The target is a DUF2218 domain-containing protein from Chitinimonas taiwanensis, possibly just one domain of it. Our site spans a helix, a nearby strand and some loops.

Here is the target: MIECHTTVHTKRAAQFLFKLCKHFARKIPVDFDAQQGVAHFPFGIGRLYADDATLRLEAAAADPALLARVCQVLEDHLQLMRRAENAALDWQPRQP

And here is the starting minibinder, 84 residues long: MKKRLEKLAKEFEEAYKKDPGISKDIYKIVKSRVKKIKKAKSSEEIDELANPLYNIALRLQKKSKEGFEILTKILDEIEKIINQ

The binder docks through its third and fourth helices. Its Y54, A57, L58, F68 and T72 gather around the target's F18. Its N51 hydrogen-bonds to the target's Q15 and K11 backbone, while its D47 and E79 form salt bridges with the target's R12 and K19, respectively.

Every structure and binding effect here is inferred by computation, not observed. Each variant is built on, and compared with, the best design so far, which we call the reference. Swaps always refer to the binder.

## Variant 1

We begin with N55A and N83K, and the result is superior by the score. Position 55, on helix 3, grazes the target's A14 and A34 before and after. Position 83, near the end of helix 4, loses a faint contact with the target's R83. The contacts don't explain the gain, though alanine generally favors helices. Both swaps stay.

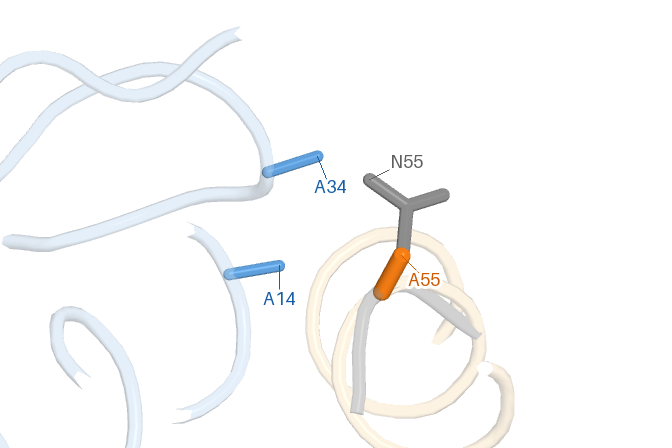
N55A beside the target's A14 and A34, with the old side chain gray, the new one orange and target residues blue. Here and below, any dashes link polar atoms that lie close in one sampled model; a bond that most other predictions lack is treated as absent in the text.

## Variant 2

With L58F and K83N, the binder is predicted to bind far more weakly, and has no reliable pose. L58, on helix 3, nestles among the target's L17, F18, F32, D33 and A34, where a ring may not fit. K83N merely restores the starting residue, so suspicion falls on the phenylalanine.

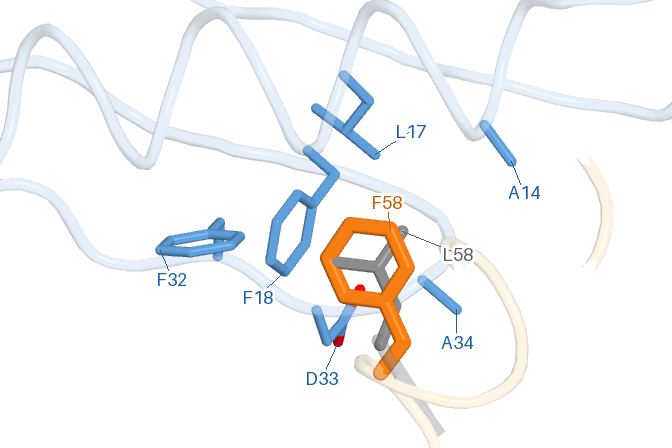
L58F with the target's A14, L17, F18, F32, D33 and A34.

## Variant 3

A57K with L75K is far inferior by the score, and its placement is uncertain. A57 on helix 3 and L75 on helix 4 both rest against the target's F18. Long, charged lysines are plausibly poor replacements around that nonpolar ring.

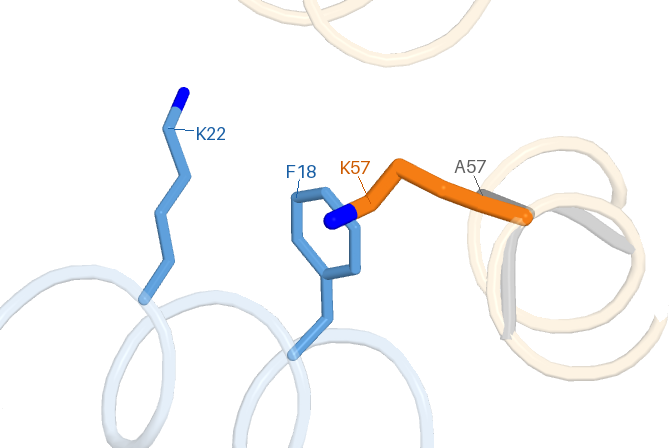
A57K, laid onto the reference pose, near the target's F18 and K22.

## Variant 4

Next come A57V and E79W, and predicted binding falls sharply. No dependable complex emerges. Valine may crowd the target's F18 where alanine fits, and tryptophan cannot keep E79's salt bridge to the target's K19. Either could be responsible.

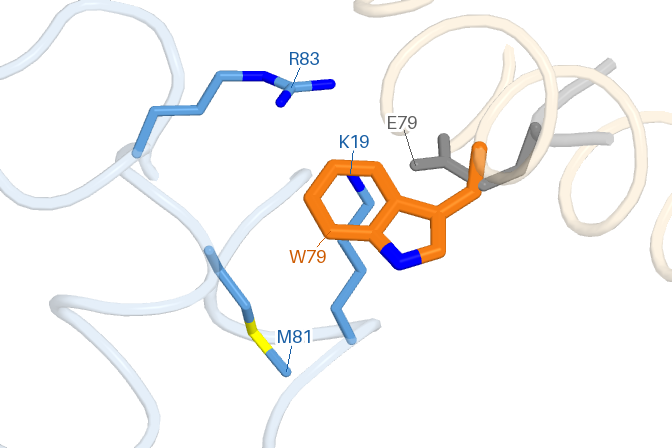
E79W with the target's K19, M81 and R83.

## Variant 5

Q61N plus T72S is predicted to bind more tightly. Like the glutamine, N61 lies against the target's F32, but the shorter amide also hydrogen-bonds to its backbone. S72, on helix 4, only brushes the target's F18 and K22, where threonine packed.

Elsewhere, the binder's Y54 gains contact with the target's A14, F68 with F32, and K62 forms a salt bridge with D31. The pair may let the helices settle more closely, and both swaps enter the reference.

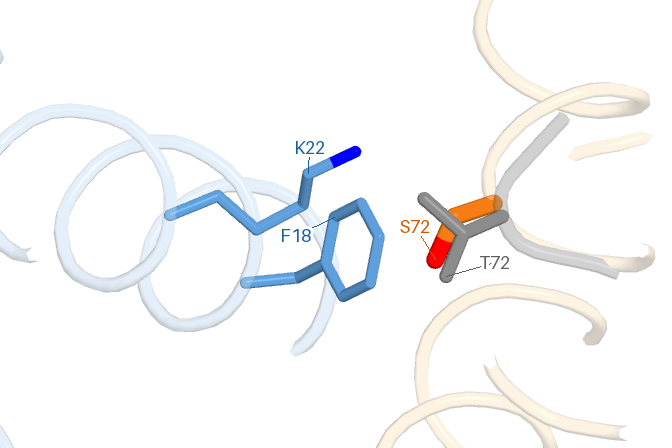
T72S beside the target's F18 and K22.

## Variant 6

Combining N51D, Y54I, A55R and L58M gives a design far inferior by the score, with no trustworthy pose. Aspartate lacks N51's hydrogen-bond donor, and isoleucine lacks the ring that Y54 spreads across the target's A14, Q15, F18 and K19. Positions 55 and 58 also change shape, so we cannot single out a cause.

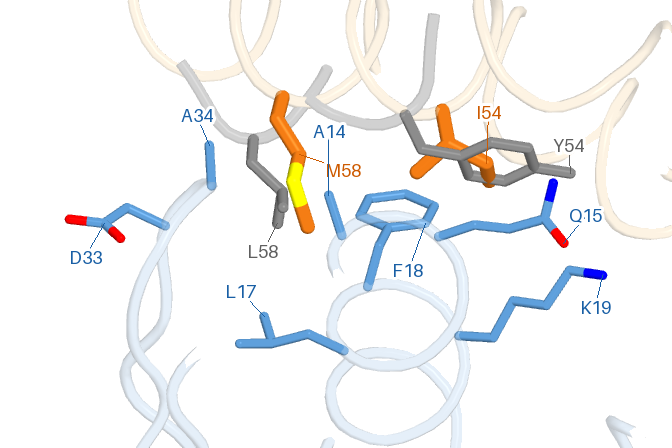
L58M and Y54I with the target's A14, Q15, L17, F18, K19, D33 and A34.

## Variant 7

Y54L and E79Q together are predicted to bind much more weakly, and the docking becomes uncertain. Leucine offers the target's helix less surface than tyrosine, while glutamine drops the charge that pairs with the target's K19. Both losses may matter.

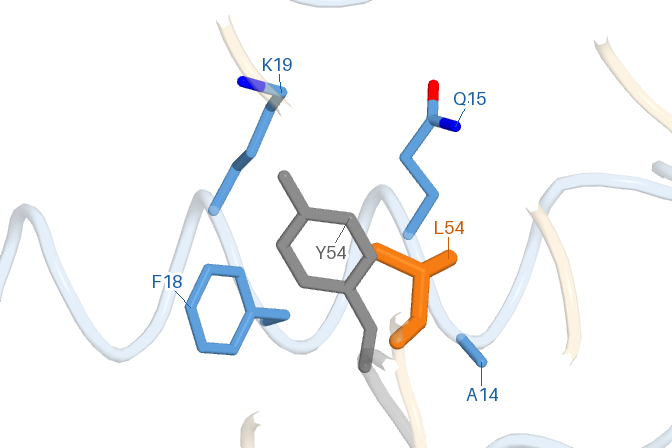
Y54L against the target's A14, Q15, F18 and K19.

## Variant 8

For A57S and L58N, the score is far inferior. No convincing pose remains. Both swaps put polar groups where nonpolar ones met the target's F18, and burying them without partners is probably costly.

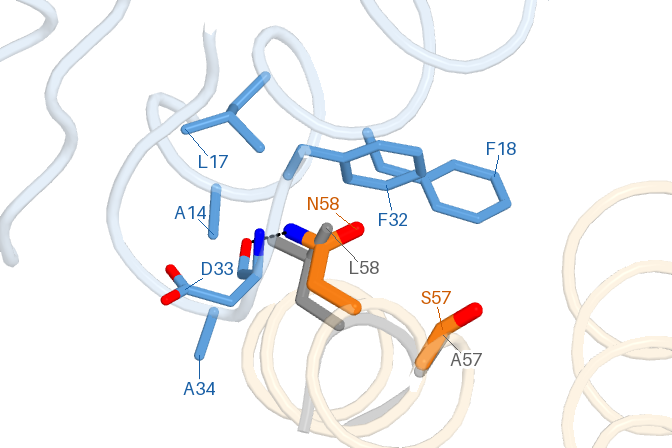
L58N and A57S with the target's A14, L17, F18, F32, D33 and A34.

## Variant 9

Now take N51D, A55K, S72D and E79D, which are predicted to bind more weakly. D51 loses the asparagine's hydrogen bonds and its packing on the target's R12. Yet K55 gains a salt bridge to the target's D52, D72 gains one to K22, and D79 keeps the one to K19. Those charge pairs apparently fail to make up for the loss at 51, though no swap is tested alone.

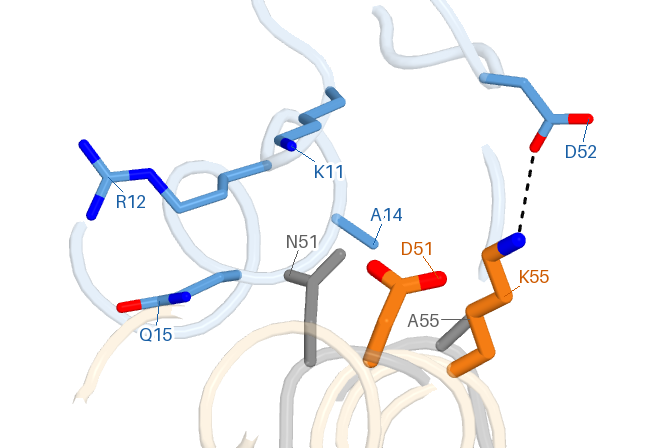
N51D and A55K with the target's K11, R12, A14, Q15 and D52.

## Variant 10

The set E48D, L49I, I70V and D76E is superior by the score. Positions 48 and 49 on helix 3, and 70 on helix 4, make no lasting target contact before or after. E76 actually gives up the aspartate's salt bridge to the target's K22. The contacts offer no explanation for the gain. All four swaps carry forward.

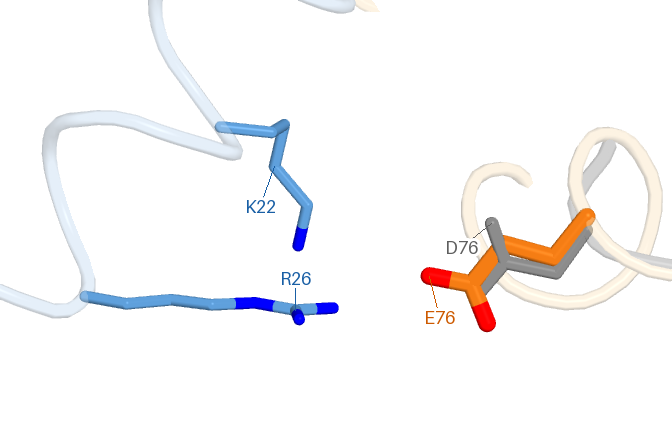
D76E near the target's K22 and R26.

## Variant 11

A9G with E44K leaves the score about level. These positions, on helices 1 and 3, have no persistent contact with the target in either form, which fits the result. The reference stands.

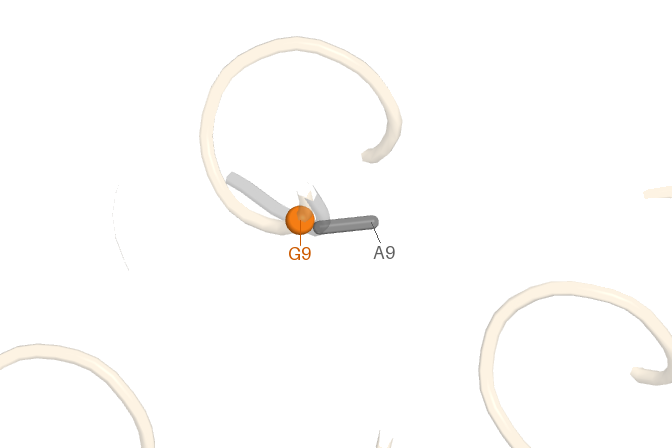
A9G, with no target residue close enough to draw.

## Variant 12

With D47G, D48K, Y54P and N61R, predicted binding drops steeply, and no pose is reliable. Glycine removes the salt bridge to the target's R12, and arginine replaces the amide bonded to the target's F32 backbone. Proline both removes the tyrosine ring and is likely to disrupt helix 3.

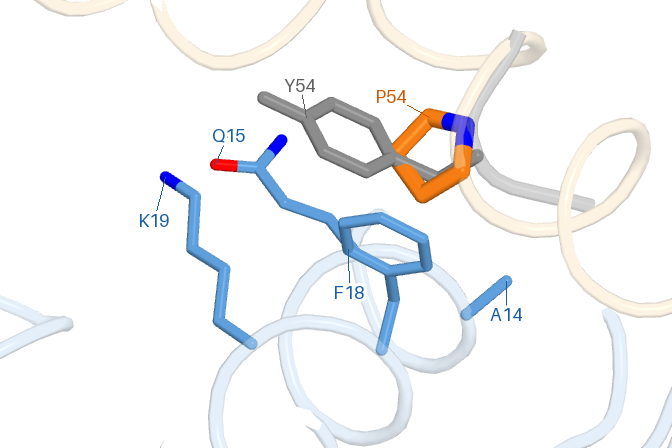
Y54P, laid onto the reference pose, with the target's A14, Q15, F18 and K19.

## Variant 13

N51L, L58T, S72I and E76L prove far inferior by the score, leaving the placement in doubt. Leucine's side chain cannot make N51's hydrogen bonds, and threonine probably underfills L58's space. Added nonpolar bulk on helix 4 does not rescue the design.

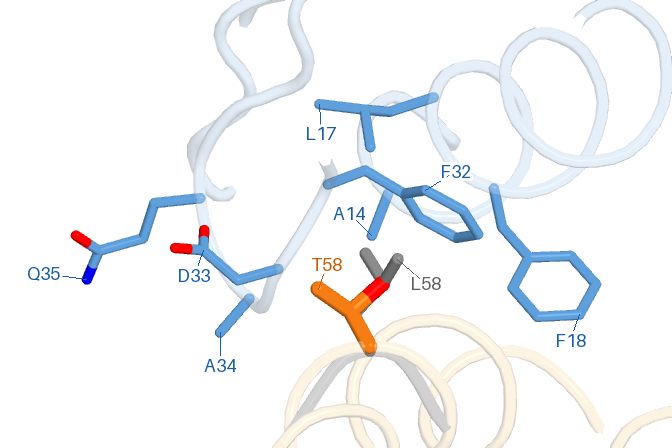
L58T, laid onto the reference pose, with the target's A14, L17, F18, F32, D33, A34 and Q35.

## Variant 14

Exchanging charges through E6K and K7E leaves predicted binding essentially unchanged. Both sit on helix 1, clear of the target, and the net charge is preserved. We keep the reference.

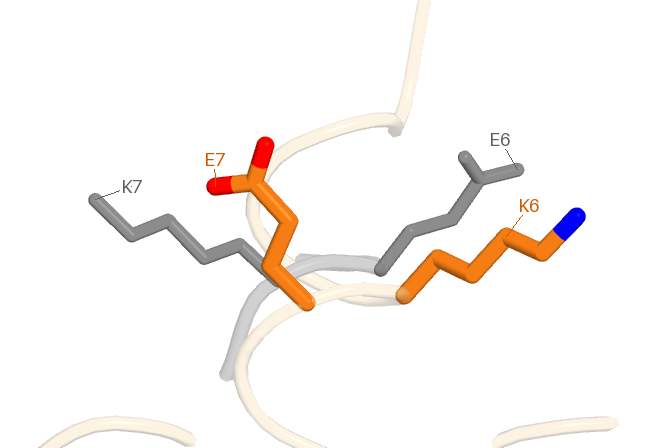
E6K and K7E, with no target residue near enough to show.

## Variant 15

K41G, A55N, L58G and F68R yield a design predicted to bind far more weakly. The pose shifts. G58 loses all the leucine's packing and just skims the target's Q35. R68 trades the target's F18 and F32 for a salt bridge with D33. N55 makes only light contacts, and loop position 41 stays uninvolved.

The binder's D47 moves from the target's R12 to Q15 and K19, and N51 loses its bond to Q15. Stripping out the nonpolar anchors plausibly lets the binder slide.

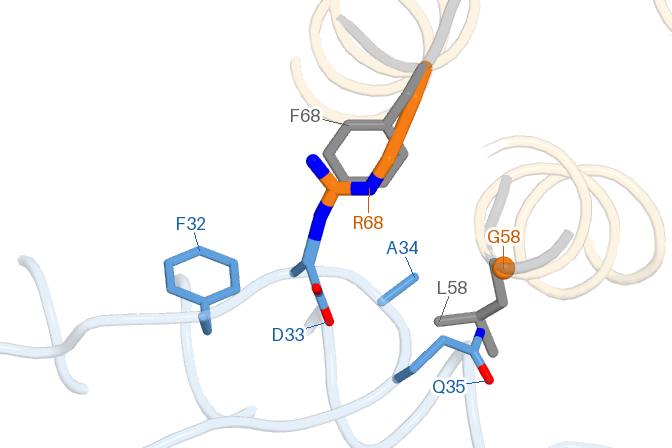
L58G and F68R, with the old binder laid onto the new pose, near the target's F32, D33, A34 and Q35.

## Variant 16

The score for D48E, A50L, L58Q and S72I is far inferior. There is no credible pose. Positions 48 and 50 make no regular target contact in the reference, so likelier causes are polar glutamine in L58's largely nonpolar niche, or isoleucine crowding the target's F18 and K22.

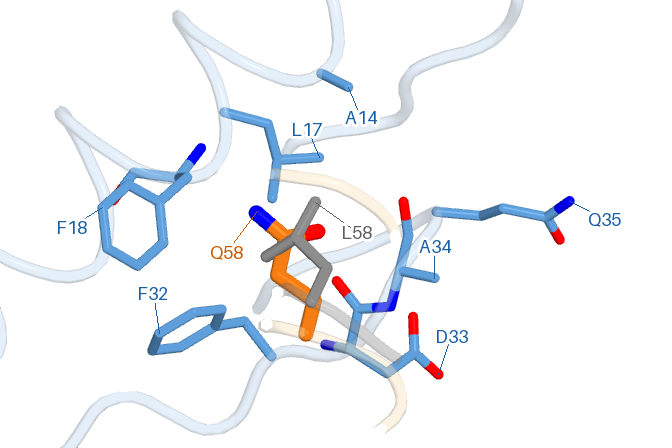
L58Q with the target's A14, L17, F18, F32, D33, A34 and Q35.

## Variant 17

Y54N with R59M is predicted to bind much more weakly, without a dependable pose. R59, on helix 3, only grazes the target's A34, so losing Y54's broad contact with the target's helix seems the larger change.

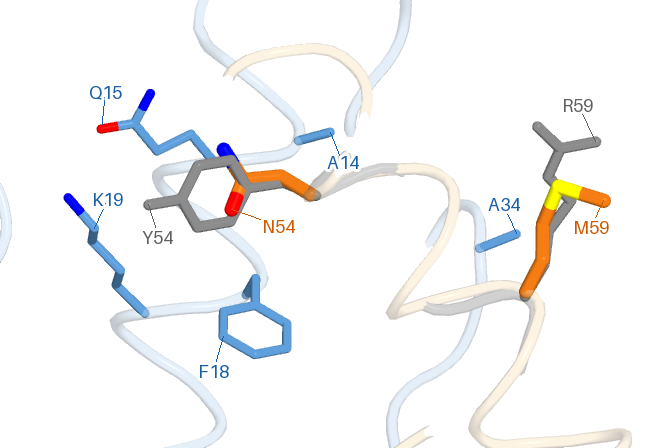
Y54N and R59M, laid onto the reference pose, with the target's A14, Q15, F18, K19 and A34.

## What the target wants

The best design is variant 10, far superior to the start by the score, with a confidently predicted interface. It carries E48D, L49I, N55A, Q61N, I70V, T72S, D76E and N83K.

Its sequence is: MKKRLEKLAKEFEEAYKKDPGISKDIYKIVKSRVKKIKKAKSSEEIDDIANPLYAIALRLNKKSKEGFEVLSKILEEIEKIIKQ

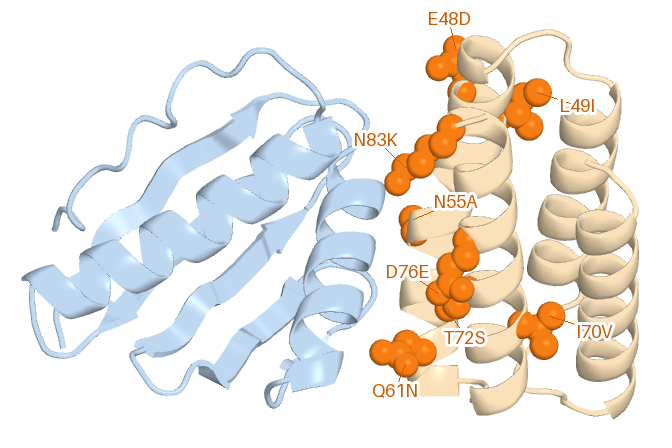
The final complex, with the target pale blue, the binder pale orange and side chains changed from the start as orange spheres.

The predictions favor a nonpolar cradle around the target's F18: tyrosine at binder position 54, a small alanine at 57, leucines at 58 and 75, and phenylalanine at 68. Every variant replacing one of these is far inferior by the score, although each also carries other swaps.

Around that core, they favor asparagines at 51 and 61, hydrogen-bonding to the target's backbone at K11 and F32. They also favor acids at 47 and 79, the first facing the target's R12 and the second its K19 and R83. Small residues suit 55 and 72, while the tested positions on helix 1 seem tolerant.

What they discourage is putting charge or polarity into the cradle, resizing its side chains, or giving up packing and hydrogen bonds in exchange for extra salt bridges.